Designing a minibinder against ribosomal protein uL6

The target is large ribosomal subunit protein uL6 from Oenococcus oeni: MSRIGNKAITIPTGVEIKQEGDQVTVKGPKGEITRSIASVISMNIEGSEAKFSRPDDSNRNKALHGTTRANVANMIEGVSKGFKKNLELVGVGYRASMQGDKLVLTVGFSHPVEFEAREGLKVAVPDATHISIEGISKQRVGDFAAEIRGVRPPEPYKGKGIRYQGEIVRRKEGKTGK

The starting binder has 63 residues: GPLTIKEILELIIAQLDANFEAIQARYLGSGEEPSEEQGEEYYQHWQRFVKQYRAARALAEAQ

A model of the two together, with the target as the first chain:
């Protein structure tokens, strides 16, 4: 009871996909990723499209089908466009800088907070209040951005902290609330 | 039914997340802007959480 009803994934120009057994390799302008996919899920490439099929409609195979399609879509986007997260520092004296490849944060502690370079991730500080994180892995870019934000999350009284660009920070009246 | 090792690790990760969310909520919800001392205390908890979370996540993904 296999179904090929799900929307195909478009393969951009400059991206090549190769499968050997369960190993899928996606190569593009920004790099190359190899990942295993579940053996029960079939990937078929015709022209500039990839389609995914499951053997039946069991809950397990529906989940594997969706996960496999999403993972390959992310690999394609990663090696073609890349993934990027931007962070914003809010607060008087809060700043970020690069010391070589090391990200250095001054965010109200008695000491700076430093992050060493991570392989596969490009970190930049376009100005003292913004941080840009780029890479070909959506998860690794997101995880690192979340880790940085967690150092000083935006607090609800004055909004001070590190936030995702565009993040809405709920505000509260303080105890002395004037 | 019996849980796989991966499923057990995911439950541990969920518990780590829940514990840290409580710490963060207390830090952010004190009723006034956090002091420098409260920020340093929060940062120590953050360091412990990140270390534990990354270790547990790596083990779960190796399954």
């Amino acid at each position: 009871m296999s179904r090929i009803g799900n929307k195909a994934i478009t393969i951009p120009t400059g991206v090549e996909i190769k499968q050997e057994g369960d190993q899928v390799t996606v190569k593009g302008p920004k790099g190359e990723i190899t990942r295993s996919i579940a053996s029960v899920i079939s990937m078929n490439i015709e022209g500039s499209e990839a389609k995914f099929s499951r053997p039946d409609d069991s809950n397990r195979n529906k989940a594997l089908h969706g996960t496999t399609r999403a993972n390959v879509a992310n690999m394609i986007e990663g090696v073609s466009k890349g993934f990027k997260k931007n962070l914003e520092l809010v607060g008087v004296g809060y700043r970020a800088s690069m010391q070589g490849d090391k990200l250095v944060l001054t965010v109200g502690f008695s000491h700076p907070v430093e992050f060493e370079a991570r392989e596969g991730l490009k970190v930049a500080v376009p100005d003292a209040t913004h941080i840009s994180i780029e890479g070909i892995s959506k998860q690794r870019v997101g995880d690192f951005a979340a880790e940085i934000r967690g150092v000083r999350p935006p607090e609800p009284y004055k909004g001070k902290g590190i936030r995702y660009q565009g993040e809405i920070v709920r505000r509260k009246e303080g105890k002395t609330g004037k | 039914g019996p849980l796989t090792i991966k499923e057990i690790l995911e439950l541990i990760i969920a518990q780590l997340d829940a514990n840290f969310e409580a710490i963060q909520a207390r830090y952010l919800g004190s009723g006034e802007e956090p002091s420098e001392e409260q920020g340093e205390e929060y940062y120590q908890h953050w360091q412990r959480f990140v270390k534990q979370y990354r270790a547990a996540r790596a083990l779960a993904e190796a399954q």

The target site combines a nonpolar patch (F109, V113, F115, V151), a proline-rich loop (R152 to Y157) and a helix bearing the charged R140, D143 and E147. The binder faces it with two helices and their connecting loop. All structures and outcomes here are computed predictions, untested by experiment.

Each candidate is made from the best design so far and compared with it. Swaps carry forward only where stated.

Problem: Is the candidate with L28G and E32D predicted to bind less or more avidly than the starting design?

Solution: Much less avidly. In the binder's first helix, L28 rests against target P153, E155 and P156, whereas glycine holds no steady contact. Binder Y27 and G31 lose contacts too, while loop position 32 only grazes target Y157 either way. Lost packing is a plausible cause, though the swaps are not separated here.

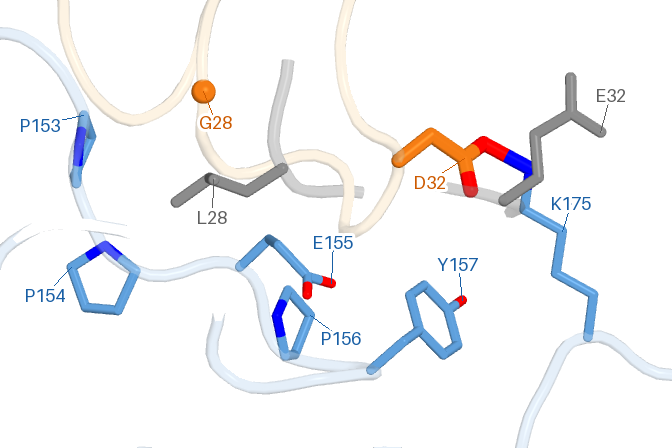
L28G and E32D near target P153 to Y157 and K175, with old side chains gray, new ones orange and target residues blue. Here and below, any dashes link polar atoms that lie close in one sampled model; the discussion ignores those that don't recur across predictions.

Problem: What's the likely effect of E40L with R54K?

Solution: Likely a large loss in binding. In the binder's second helix, E40 hydrogen-bonds to target S110 and H111, and R54 forms a salt bridge with target E147. Leucine cannot make those hydrogen bonds and lysine has less reach, but the candidate cannot be placed reliably, so the cause is uncertain.

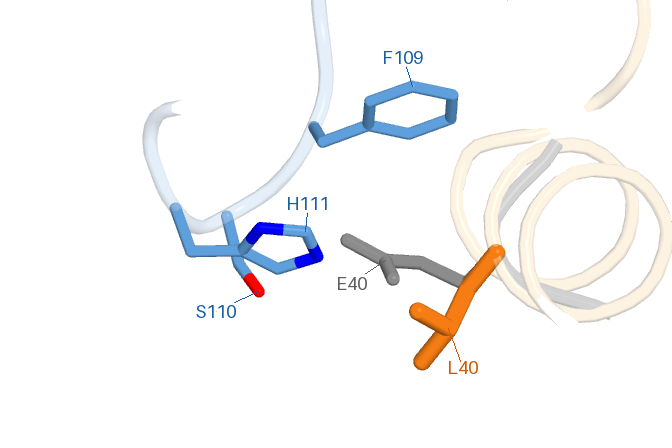
E40L, overlaid on the earlier pose, near target F109, S110 and H111.

Problem: Does Y42E strengthen or weaken the modelled complex?

Solution: It weakens it greatly. Binder Y42, in the second helix, lies against target P153 and hydrogen-bonds to the backbone of target G150. Glutamate offers neither the ring nor the hydroxyl donor, which may be why no convincing pose emerges.

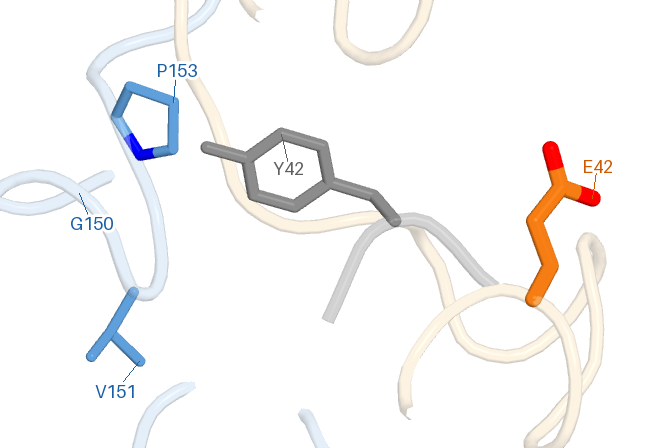
Y42E, overlaid on the earlier pose, near target G150, V151 and P153.

Problem: Should L28V with P34L bind less or more avidly?

Solution: More avidly, by prediction, and both swaps carry forward. Binder V28 still meets target P153 and E155, while loop position 34 leaves E155 and just brushes target R152. Binder W46 gains packing against target V113, which may help, but neither swap can take sole credit. The Y27 and G31 contacts lost in the first candidate vanish here too, so they appear dispensable.

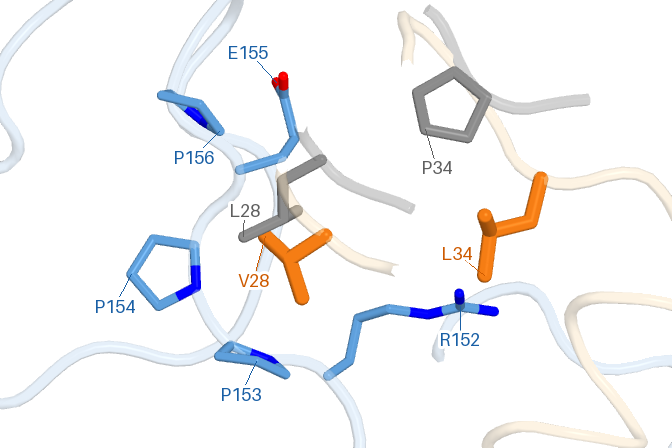
L28V and P34L beside target R152 to P156.

Problem: What are G1Q and F20H likely to do together?

Solution: Likely a large loss in binding. At the binder's tip, Q1 skims target R60, which glycine did not. In the first helix, H20 loses phenylalanine's faint contact with target G150, and elsewhere binder E61 gains a hydrogen bond to target Q139. These small changes do not explain the drop.

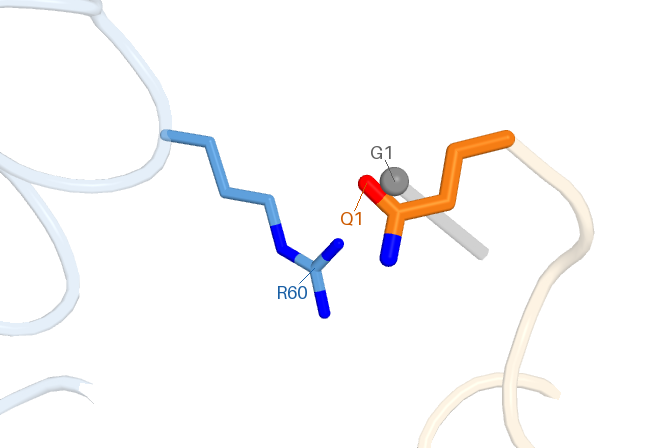
G1Q near target R60.

Problem: Do K6M and Y42F strengthen or weaken the predicted complex?

Solution: They weaken it greatly. Binder position 6 makes no lasting contact either way. F42 keeps its ring on target P153 but lacks the hydroxyl that bonded to target G150. The binder shifts, losing the V28 packing and the contact between W46 and target V113. The missing hydroxyl is the likelier cause, although K6M may contribute.

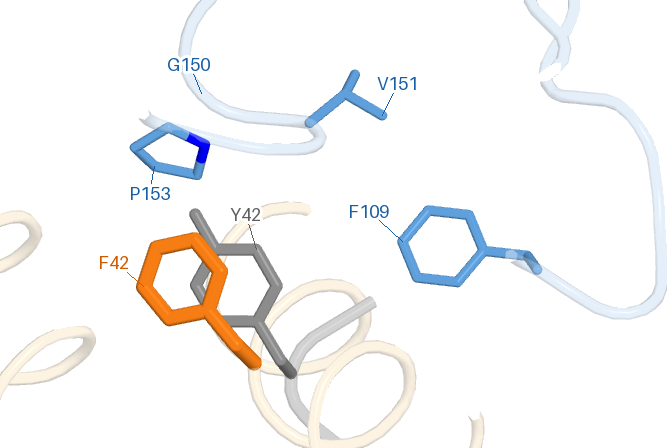
Y42F near target F109, G150, V151 and P153.

Problem: Is the candidate with G29Q and E36H expected to bind less or more avidly?

Solution: Much less avidly. These positions flank the binder's connecting loop and give up only glancing contacts, 29 with target P156 and Y157, and 36 with target S110. Farther away, binder R54 loses its salt bridge to target E147, which may matter more.

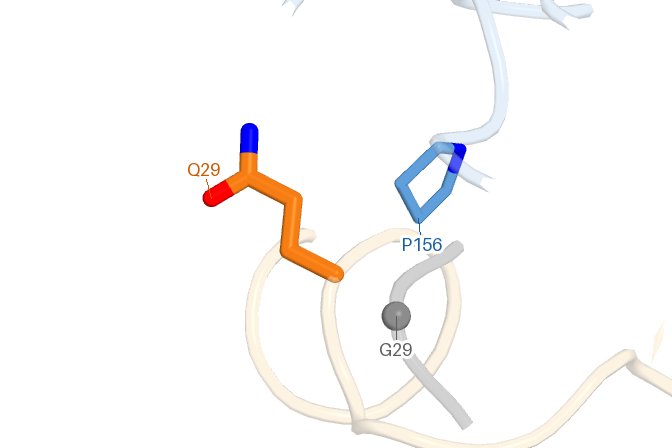
G29Q near target P156.

Problem: What's the likely effect of Q24V with G39L?

Solution: Likely a large loss in binding, with no dependable pose. Beforehand, binder Q24 in the first helix lightly touches target G150 and P153, and G39 in the second grazes target F109. Leucine might crowd a spot that suits glycine, but either swap could be responsible.

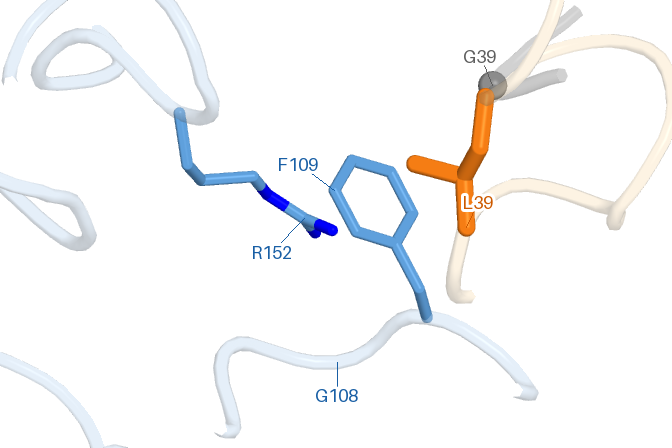
G39L near target G108, F109 and R152.

Problem: Does E32D alone strengthen or weaken the modelled complex?

Solution: It does neither. Binder E32 now forms a salt bridge with target K158, while the shorter aspartate merely brushes target K175. That bridge seems to add little, which points toward L28G as the source of the first candidate's loss.

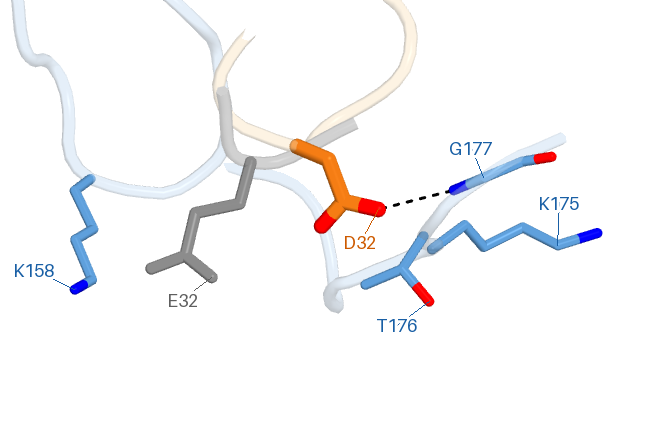
E32D near target K158 and K175 to G177.

Problem: Is the G39Y candidate predicted to bind less or more avidly?

Solution: Less avidly. Where glycine grazed target F109, tyrosine leans on target R152, but binder V28 loses target E155 and binder R54 loses its bridge to target E147. Making room for a bulky residue here appears to cost more than it returns.

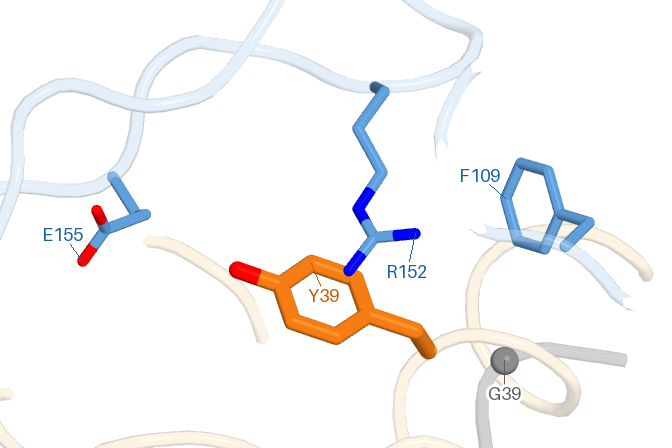
G39Y near target F109, R152 and E155.

Problem: What's the likely effect of Y53R?

Solution: Likely a gain in binding, and the swap carries forward. Binder Y53, in the second helix, touches and hydrogen-bonds to target D143. Arginine makes a salt bridge instead, and its positive charge probably suits this acidic stretch better. Binder R54 also gains packing against target R118, and binder R57 a hydrogen bond to target Q139.

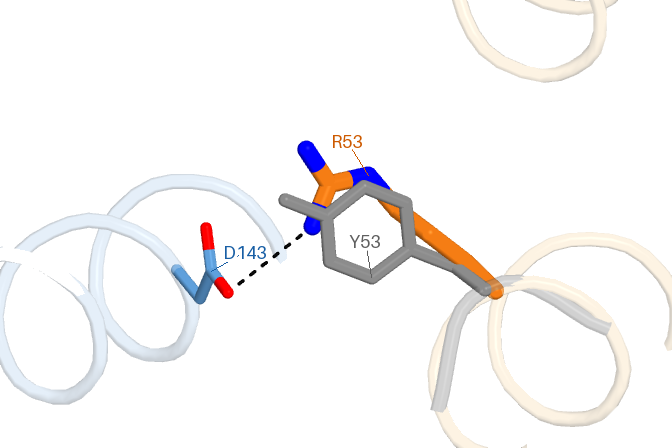
Y53R beside target D143.

Problem: Does A56T strengthen or weaken the computed complex?

Solution: It does neither. This second-helix position has no stable target contact as alanine or threonine. Binder R54 loses its packing against target R118, apparently at little cost.

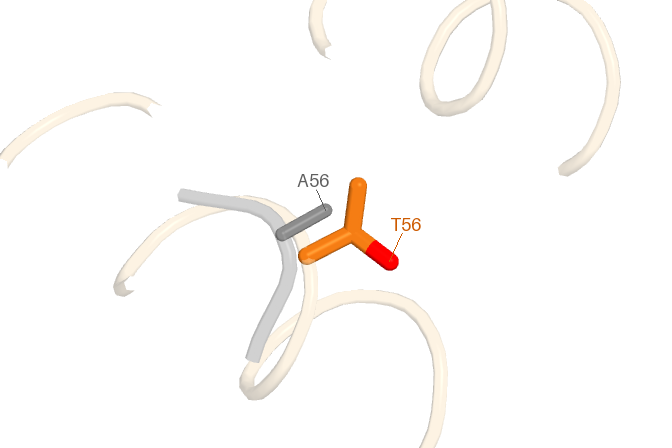
A56T, with no target residue close enough to draw.

Problem: Is the Y42T candidate expected to bind less or more avidly?

Solution: Much less avidly. The short threonine reaches neither target G150 nor P153. The binder shifts, its W46 leaves target V113 and F115, and its E61 loses a salt bridge to target R140. Taken together, the swaps at 42 suggest that tyrosine sets the pose by holding a hydroxyl at the end of a ring.

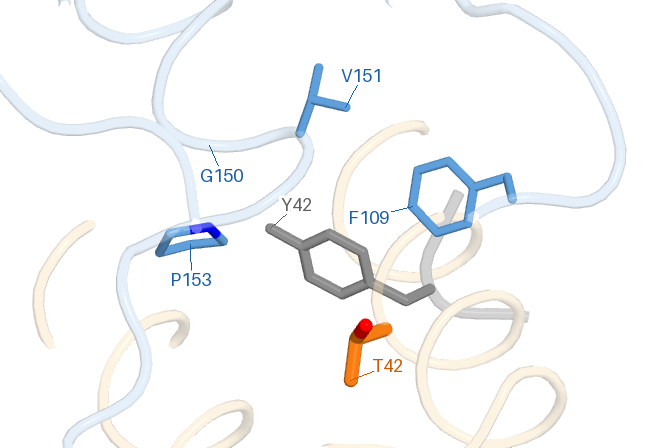
Y42T near target F109, G150, V151 and P153.

Problem: What is E32D likely to do with R53 in place?

Solution: Likely no real change in binding. In this design neither glutamate nor aspartate engages the target steadily, so shortening this loop side chain has little to disturb.

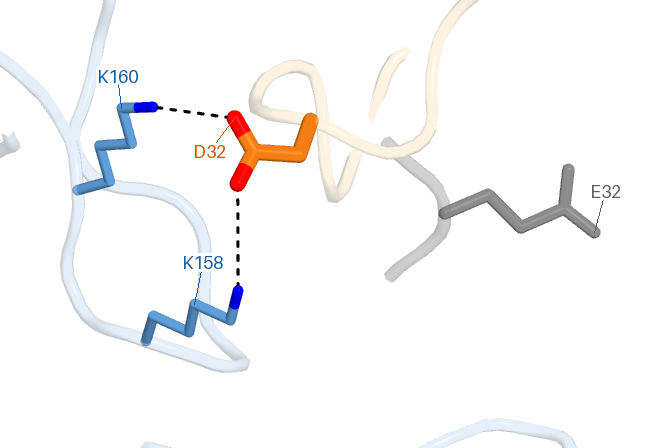
E32D near target K158 and K160, with the old binder overlaid on the new pose.

Problem: Does Q24M strengthen or weaken the predicted complex?

Solution: It does neither. Methionine settles against target P153, which glutamine only skimmed. A nonpolar side chain suits a proline ring, yet the closer contact brings no evident benefit.

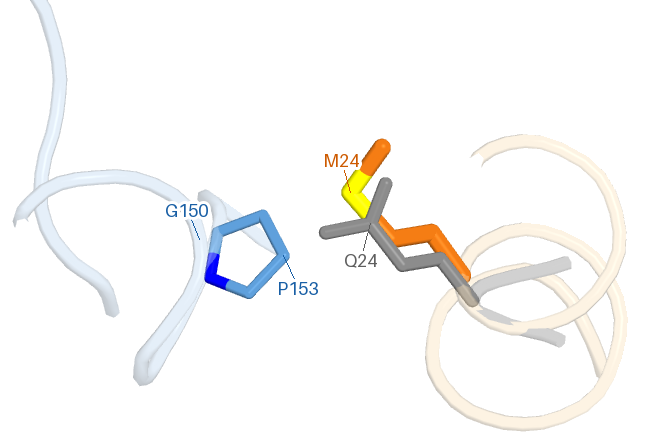
Q24M near target G150 and P153.

Problem: Is the T4W candidate predicted to bind less or more avidly?

Solution: About equally avidly. Near the binder's N terminus, T4 scarcely reaches target R60, and tryptophan finds no steady partner, so its large ring seems to go unused.

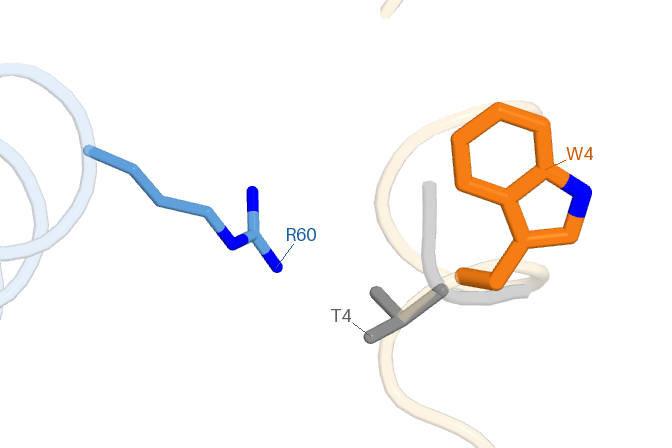
T4W near target R60.

Problem: What's the likely effect of Y43T?

Solution: Likely a loss in binding. Binder Y43, in the second helix, spreads across target F109, H111 and V113, while threonine keeps only H111. Binder E40 also loses its hydrogen bond to H111, and binder Y42 its packing against target P153. A small side chain probably cannot cover this largely nonpolar surface.

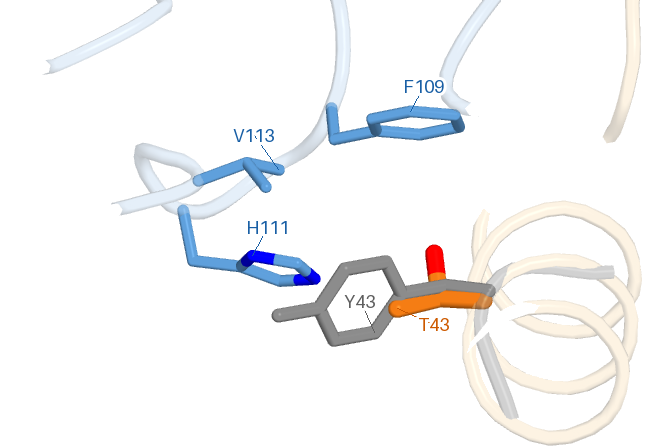
Y43T near target F109, H111 and V113.

The best design overall carries L28V, P34L and Y53R, and is predicted to bind far better than the start: GPLTIKEILELIIAQLDANFEAIQARYVGSGEELSEEQGEEYYQHWQRFVKQRRAARALAEAQ

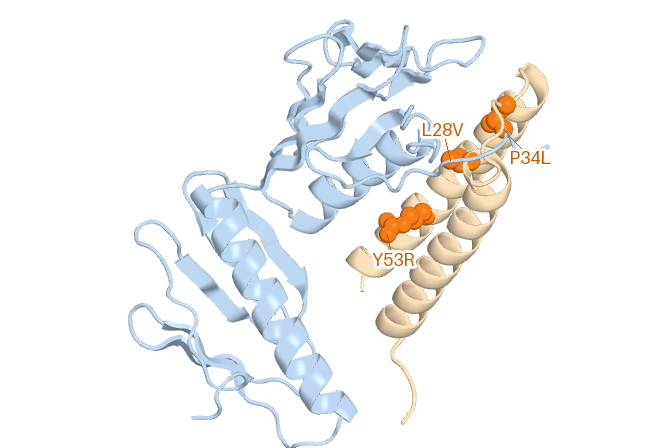
The final complex, with the target pale blue, the binder pale orange and the side chains changed by L28V, P34L and Y53R as orange spheres.

The predictions favor an aromatic core on the binder's second helix. Tyrosine at 42 reaches target P153 and the G150 backbone, and a large ring at 43 covers target F109, H111 and V113. Binder W46, never swapped, lies across target V113, F115, G150 and V151.

Around that core they favor complementary charge, with binder R53 and R57 facing target D143 and binder R54 facing target E147. Binder E7, E40 and E61 pair with target R60, H111 and R140, respectively. Of these polar positions, only 53 is tested alone. The target's proline-rich loop appears to suit a nonpolar side chain at binder 28, with valine favored in combination with L34.

The predictions argue against replacing Y42, shrinking Y43, adding bulk at 39 and, probably, removing the side chain at 28. They show little to gain from the single swaps tried at binder positions 4, 24, 32 and 56.